The target is the phenylacetic acid degradation protein PaaD from a Rhodospirillaceae bacterium, possibly a single domain of it: MNSTETAKKVASKILERDKTCRSMGICLEYINEGTATLSLEIKEQHVNGHGICHGGIIFTLSDSAFAFACNSRNAASVAQHASVTFIKPADLGDKLFATAKEISLVKRNGIYDVTVTNQNANVIAEFRGYSRTIKGPVLKEN

The starting binder is a nanobody: DVQLQASGGGSVQAGGSLRLSCVASQNTLDLIAMGWYRQVPGSQRERVALIIVSHKFYAGSVEGRFTISRDNAKNSIYLQMNNLKPEDSAVYYCRALDGRHYWGQGTQVTVSS

The predicted pose of the binder on its target:
């Protein structure tokens, strides 16, 4: 199985189990080895009383893109540290895209950058995730 | 760094068509976003069309007349401009976002009455 096929199968398995992405409306747009793009349309349940998307929603979108990217090689991985910088607010009706890219992978430790943009390609947030590979693959053989 | 090379500009009569091309130095799916912007003298560049993965977004003034597309085999995006109007006259720029913004050289589009 090539690296792209592996990434797609891992992503499918994660989506099958990820109730948070499903309940929030987070969609997988693109997956490949070390990279993923997820999207979210900002609706009433995502905004505060001022119509501005909660930072935690943007963090969850970013963390999800990070998770798909760092697990894409079928080496089960978890987050050890993450940071986010909010650049511009997201408003009701925006469509956000979170693109995770692998910056470094050394043994069991990975670093991934996630850029969140809106439908106008304006940067909403920058996120950096630090992953740690754990035992076992994501995909179980039967 | 991303290198972008735009082409396809020219002069046409109102109602005519043109197709702009932008070749990137890498696979366009490895870029966060790509798009077309235009500028008339004395104004800021304005977004015309944007492609993010498979999603396409257009300025209201061009929706229904312009179509952005992607050909990953050629590392390229295109802007098909139909039913051109004099107000579409501008220098058109290709743009990519990948950690930072990259711009191609402008290509002049001139639409005469």
């Amino acid at each position: 199985m090539n690296s792209t096929e592996t990434a797609k199968k891992v992503a499918s398995k994660i989506l099958e189990r990820d109730k948070t992405c499903r309940s929030m409306g987070i969609c997988l747009e693109y997956i490949n080895e070390g990279t993923a793009t997820l999207s979210l349309e900002i609706k009433e349940q995502h905004v505060n009383g001022h119509g501005i998307c909660h930072g935690g929603i943007i963090f969850t979108l970013s963390d999800s893109a990070f998770a798909f990217a760092c697990n894409s090689r079928n080496a089960a991985s978890v987050a050890q540290h993450a940071s986010v910088t909010f650049i511009k607010p997201a408003d009701l009706g925006d469509k956000l895209f979170a693109t995770a890219k692998e910056i470094s992978l050394v043994k069991r430790n990975g670093i991934y950058d996630v850029t969140v943009t809106n439908q106008n390609a304006n940067v909403i947030a920058e996120f950096r995730g630090y992953s740690r590979t754990i035992k076992g693959p994501v995909l179980k053989e039967n | 760094d991303v290198q972008l090379q735009a082409s396809g500009g020219g002069s046409v009569q109102a109602g005519g068509s043109l197709r702009l091309s932008c070749v990137a130095s890498q696979n366009t799916l490895d870029l966060i976003a790509m798009g077309w912007y235009r500028q008339v003298p004395g104004s800021q560049r304005e977004r015309v069309a944007l492609i993010i993965v498979s999603h396409k977004f257009y300025a209201g003034s061009v929706e229904g007349r312009f179509t952005i597309s992607r050909d990953n085999a050629k590392n390229s995006i295109y802007l098909q401009m139909n039913n051109l109007k004099p107000e579409d006259s501008a220098v058109y720029y290709c743009r990519a976002l990948d950690g930072r913004h990259y711009w191609g050289q402008g290509t002049q589009v001139t639409v005469s009455s």

The site spans a set of target strands, carrying E29, Y30, T35, T37, K95, F97, T99, K101, T115 and T117, and loop residues N118 to A121 and V123. The nanobody meets it with all three CDR loops and framework residue R47. Numbering runs sequentially along each chain and follows no antibody scheme.

All structures here are predictions, and every effect on binding is computed from them, not measured. Each design is built on and compared with the reference, the best sequence up to that point.

## Design 1: L50F+H55E

Both replacements fall in CDR2, where L50 rests against the target's N120 and A121, and H55 hydrogen-bonds to the target's E29 while touching its F97. The design underperforms badly in silico, with no reliable binding pose. Glutamate may be repelled by E29 and phenylalanine may crowd the target loop, but their effects cannot be separated.

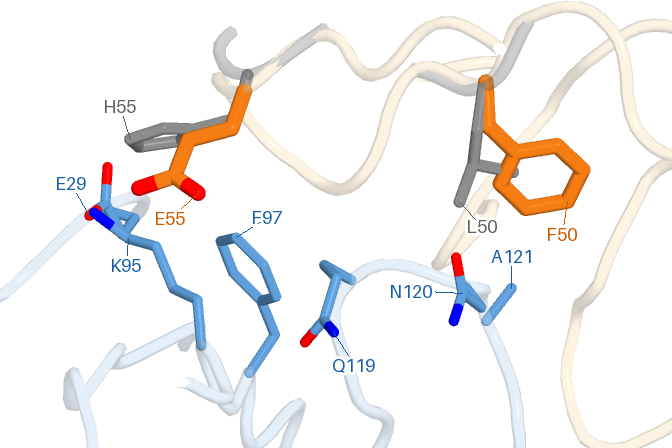
L50F+H55E overlaid on the reference pose near target E29, F97, N120 and A121, with old side chains gray, new ones orange and target residues blue. Here and below, any dashes link polar atoms that lie close in one sampled model; the description keeps to bonds found in a majority of the models.

## Design 2: L97S

The binder's L97, in CDR3, only grazes target T117, A121 and V123. With serine there, the nanobody is expected to be a much weaker binder, and its placement becomes uncertain. Such light contacts hardly explain the loss; leucine may help support the shape of CDR3.

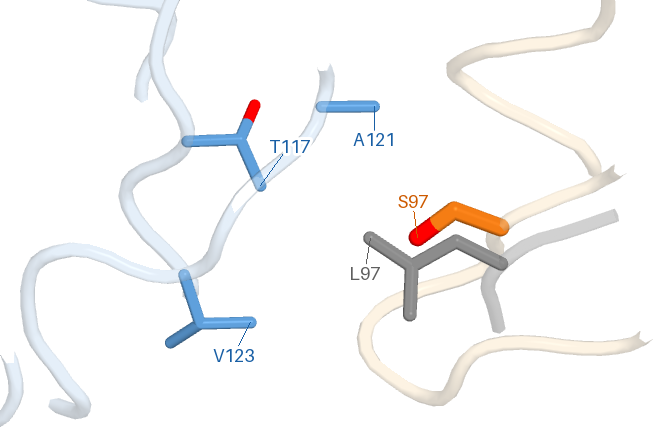
L97S beside target T117, A121 and V123.

## Design 3: F57N

In CDR2, F57 lies against the target's F97 and Q119. Asparagine performs about as well in silico, and the reference is unchanged. N57 hydrogen-bonds to the backbone of Q119 and to N120, and binder I52 gains contact with Q119. However, binder R47 loses its bond to N120 and L50 leaves A121. The new interactions seem roughly to offset the lost ones.

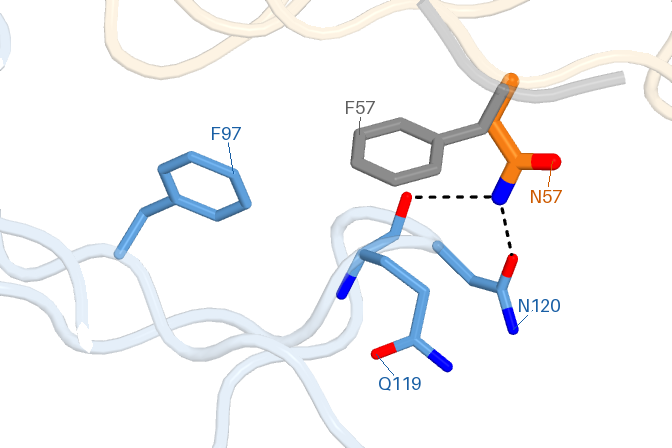
F57N with target F97, Q119 and N120.

## Design 4: D30Y+I52S

The backbone of CDR1 residue D30 hydrogen-bonds to target K101, while I52 in CDR2 sits on target F97. Replacing both is expected to give a far weaker binder, for which no convincing complex emerges. Serine would remove nonpolar cover from F97, although the tyrosine could also be responsible.

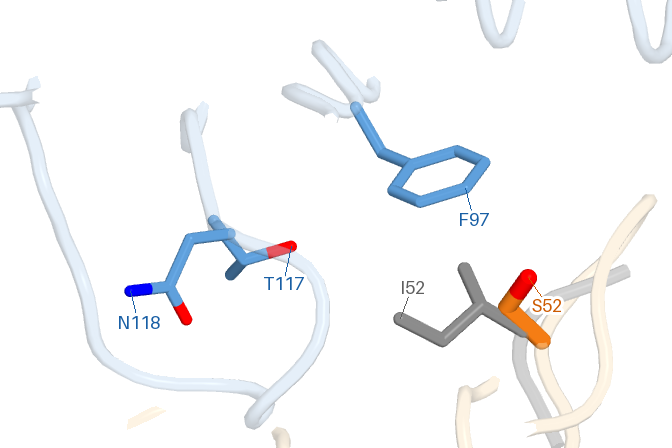
I52S superimposed on the reference pose near target F97, T117 and N118.

## Design 5: H55V

This replacement concerns only the binder histidine that touches target E29 and F97. The design underperforms by a wide margin in silico and lacks a dependable pose. Valine cannot hydrogen-bond to E29 through its side chain, and it is probably too short to reproduce the ring's packing.

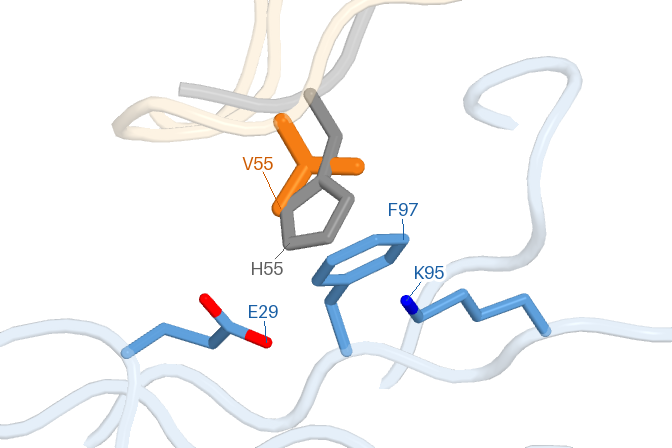
H55V next to target E29, K95 and F97.

## Design 6: D30S+I32D

In CDR1, D30 makes its backbone bond to target K101, and I32 covers target T99 and T115. The double replacement is expected to be a much weaker binder, and the model cannot place it with confidence. Burying a carboxylate against the threonines is a plausible cost, but neither change is tested alone.

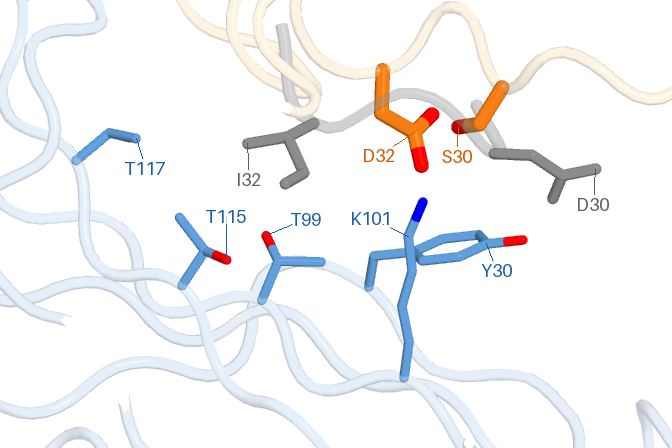
D30S+I32D laid onto the reference pose near target T99, K101 and T115.

## Design 7: L50K

Here the binder leucine that meets target N120 and A121 becomes lysine. In silico the design underperforms severely, without a credible pose. A charged amine likely sheds water at considerable cost here, since neither target residue offers an opposite charge.

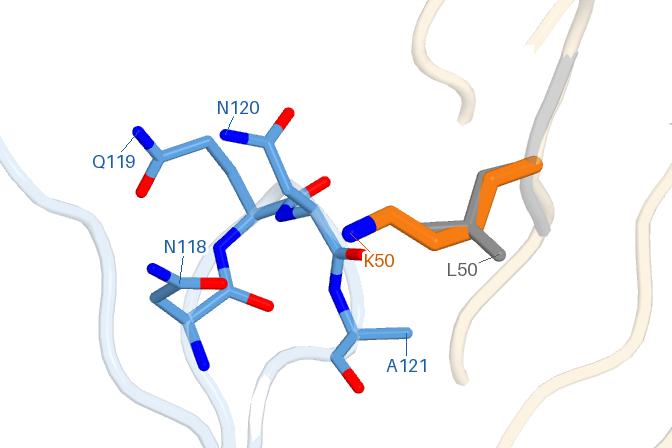
L50K overlaid on the reference pose along target N118 to A121.

## Design 8: V53R

V53 of CDR2 contacts the target's E29, Y30 and T37. The arginine version is expected to be a stronger binder and becomes the reference. R53 still lies against Y30 and T37 and adds a hydrogen bond to T37; no salt bridge to E29 appears. Elsewhere, binder R47 bonds to the backbone of target Q119, while binder L29 loses touch with Y30. Arginine probably suits this spot because its long stem can pack while its tip donates a hydrogen bond.

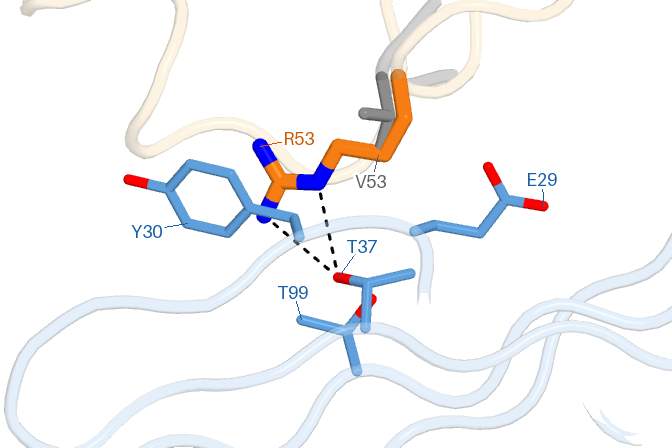
V53R among target E29, Y30, T37 and T99.

## Design 9: F57L

Leucine takes the place of the binder ring that lies on target F97 and Q119. The result underperforms heavily in silico, and no pose can be trusted. Since asparagine was tolerated before V53R, hydrophobicity alone seems insufficient: leucine offers neither a flat aromatic face nor compensating hydrogen bonds.

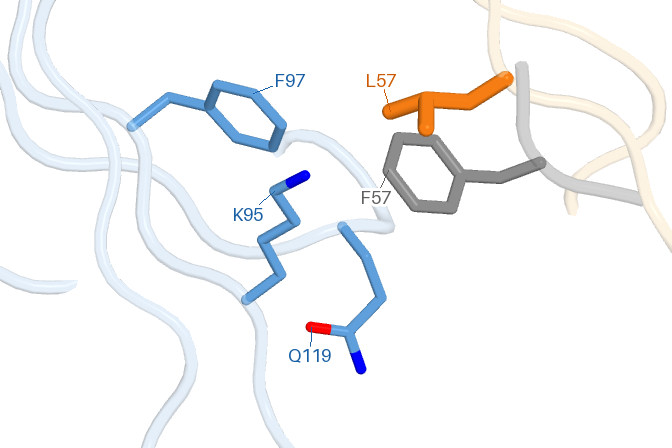
F57L near target K95, F97 and Q119.

## Design 10: R53N

The binder's R53 rests on target Y30 and T37 and hydrogen-bonds to the latter. With asparagine, the design is expected to be a far weaker binder and has no well-defined pose. Asparagine may lack both the reach of arginine and the nonpolar surface that even valine supplied.

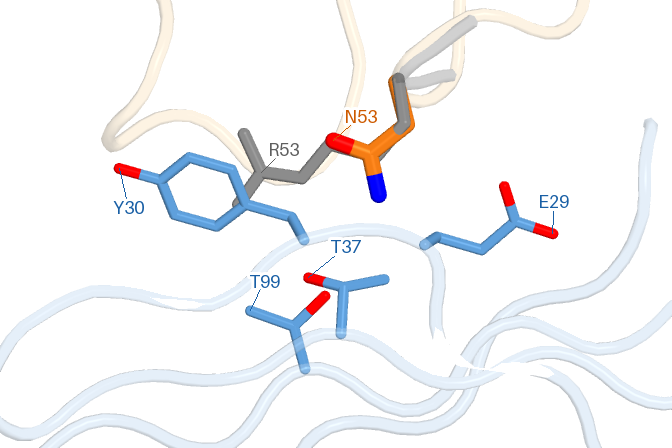
R53N facing target E29, Y30, T37 and T99.

## Design 11: D30W+F57Y

In the reference, binder D30 holds target K101 through its backbone, and F57 contacts target F97 and Q119. The pair outperforms in silico, and both replacements are carried forward. W30 keeps the backbone bond and lays its indole against target T35 and K101. Y57 stays on Q119, while binder R47 gives up its bond to that residue's backbone. The added packing in CDR1 is a likely contributor, though this comparison alone cannot divide the credit.

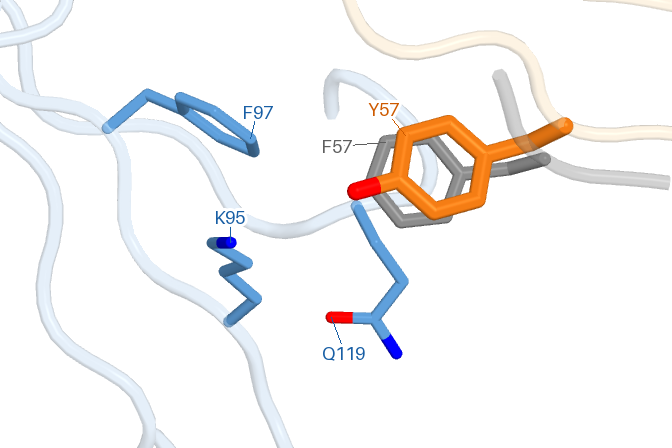
F57Y with target K95, F97 and Q119.

## Design 12: W30D

This reversion replaces the binder tryptophan lying on target T35 and K101, leaving Y57 in place. It is expected to be a weaker binder. D30 only brushes K101, although binder R47 recovers its bond to the Q119 backbone. Tryptophan thus makes a predicted contribution of its own, probably by covering the threonine and the lysine's hydrocarbon stem. An opposite charge near K101 appears to be a poorer substitute.

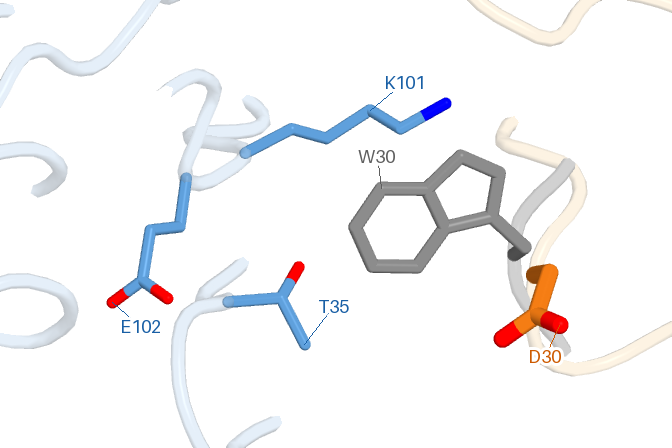
W30D beside target T35, K101 and E102.

## Design 13: L50I

The binder's L50, against target N120 and A121, is exchanged for its isomer. The design outperforms the reference in silico and succeeds it. I50 touches the same residues, so the contacts do not explain the gain. Its β-branched shape may fit the target loop more snugly or stabilize the binder's own strand.

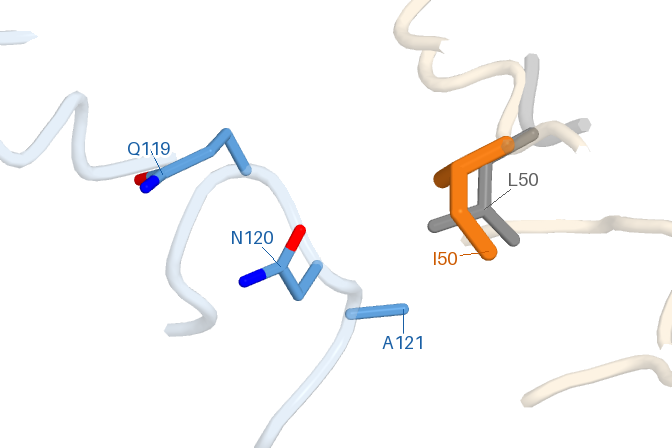
L50I against target Q119, N120 and A121.

## Design 14: I52L+S54N

Within CDR2, I52 now contacts target F97 and Q119, and S54 skims target E29. Changing both is expected to produce a much weaker binder. L52 meets target T37 instead, and N54 finds no lasting partner. Other contacts also disappear: binder L29 with target Y30, W30 packing with K101, and I50 with N120. This suggests a shift of the whole nanobody, which either replacement could cause.

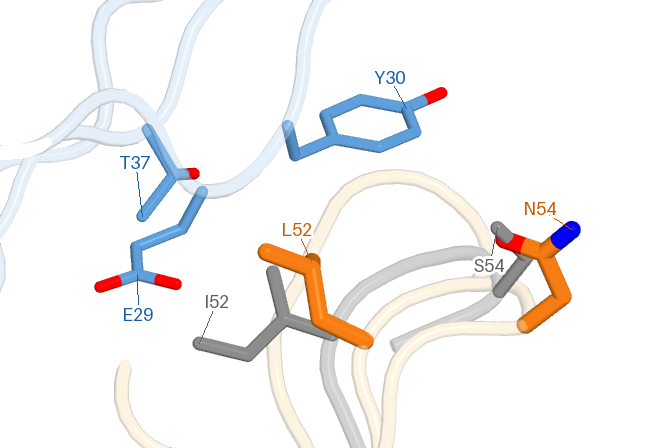
I52L+S54N near target E29, Y30 and T37, with the reference binder laid onto the new pose.

## Design 15: D98Q

D98 in CDR3 forms a salt bridge with the target's K101. Glutamine underperforms in silico. Q98 makes only glancing contact with the lysine, suggesting that the negative charge matters here and that a neutral amide cannot stand in for it.

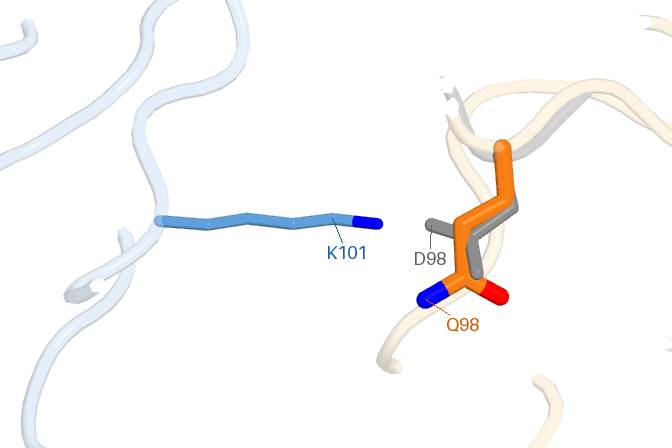
D98Q opposite target K101.

## Design 16: R95G

The binder's R95, in CDR3, has no persistent contact with the target. The glycine design is expected to be a comparable binder, and the reference keeps arginine. G95 is equally uninvolved, consistent with a side chain that contributes little to this interface.

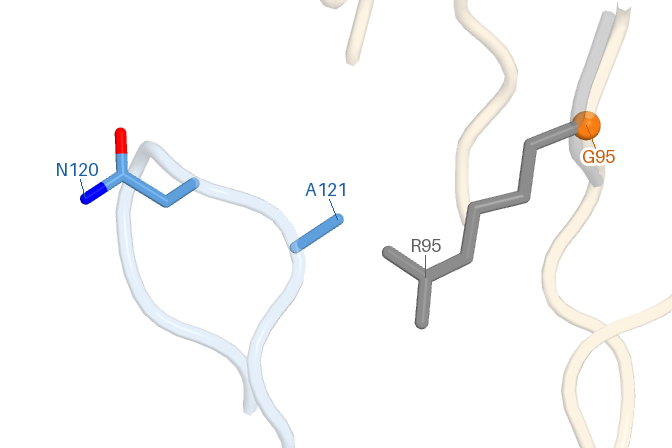
R95G in the vicinity of target N120 and A121.

## Design 17: H55F

Phenylalanine replaces the binder histidine that hydrogen-bonds to target E29 and lies against E29 and F97. A weaker binder is expected. F55 preserves the packing and reaches target K95, but cannot make the hydrogen bond. Binder D98 also trades its salt bridge to K101 for a backbone hydrogen bond, and binder L29 leaves target Y30. Taken with the larger loss for valine in an earlier background, this suggests that both the ring and its polar nitrogen are useful.

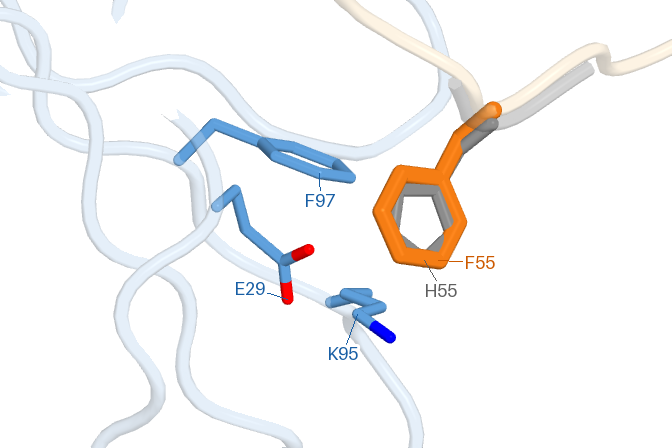
H55F with target E29, K95 and F97.

## Design 18: A33I+H101W

A33 in CDR1 lightly touches target A121, and the binder's H101 in CDR3 just reaches target A121 and V123. Enlarging both yields a design that underperforms greatly in silico and has no reliable pose. There may be too little room near A121, or the binder's loops may be disturbed; neither replacement can be singled out.

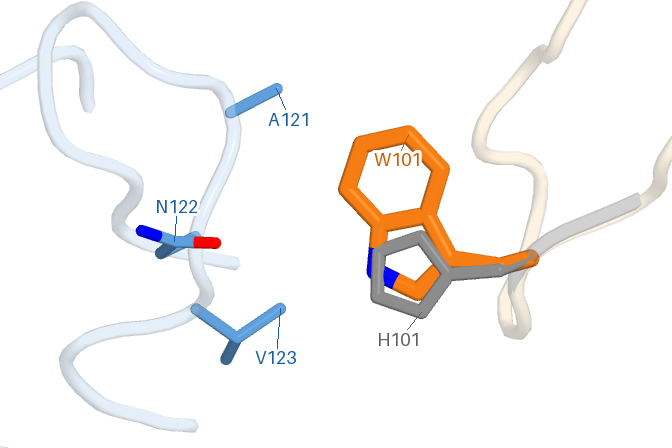
H101W superimposed on the reference pose near target A121, N122 and V123.

## The resulting design

The best sequence is design 13, carrying D30W+L50I+V53R+F57Y. It has a confidently modelled interface and is expected to be a far stronger binder than the starting nanobody.

Its sequence is: DVQLQASGGGSVQAGGSLRLSCVASQNTLWLIAMGWYRQVPGSQRERVAIIIRSHKYYAGSVEGRFTISRDNAKNSIYLQMNNLKPEDSAVYYCRALDGRHYWGQGTQVTVSS

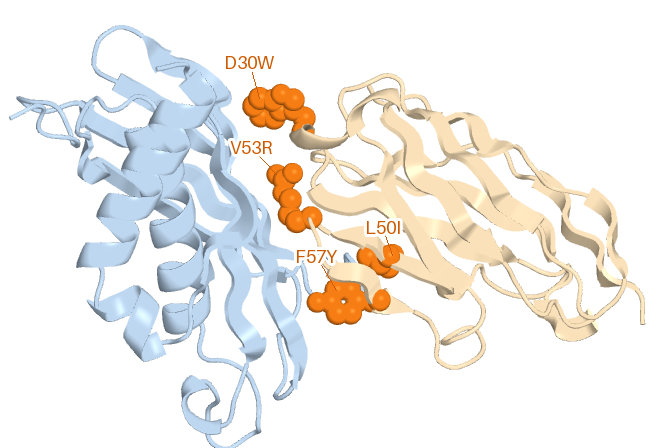
The final complex, with the target pale blue, the binder pale orange and the side chains that differ from the start as orange spheres.

## What the target asks of a binder

The predictions favor packing across the target's strands, combined with well-placed polar groups. In CDR2, they favor isoleucine at 50 against target N120 and A121, arginine at 53 over target Y30 and T37, and histidine at 55 to bond with E29 and touch F97. Position 57 accepts an aromatic ring near F97 and Q119, or, in the starting background, a hydrogen-bonding asparagine. Target K101 is best served by tryptophan at binder position 30 and aspartate at 98.

The modelled interface also includes binder L29 on target Y30, I32 on T99 and T115, I52 on F97 and Q119, and R47 bonding to N120. These are sensible to retain, although L29 and R47 are never varied, and I32 and I52 only alongside other replacements.

The predictions argue against lysine at binder position 50, asparagine at 53, valine or phenylalanine at 55, leucine at 57, glutamine at 98, and enlarging 33 and 101 together. Sparse contact is no guarantee of freedom: the binder's R95 appears dispensable, whereas replacing its L97 with serine carries a large predicted cost.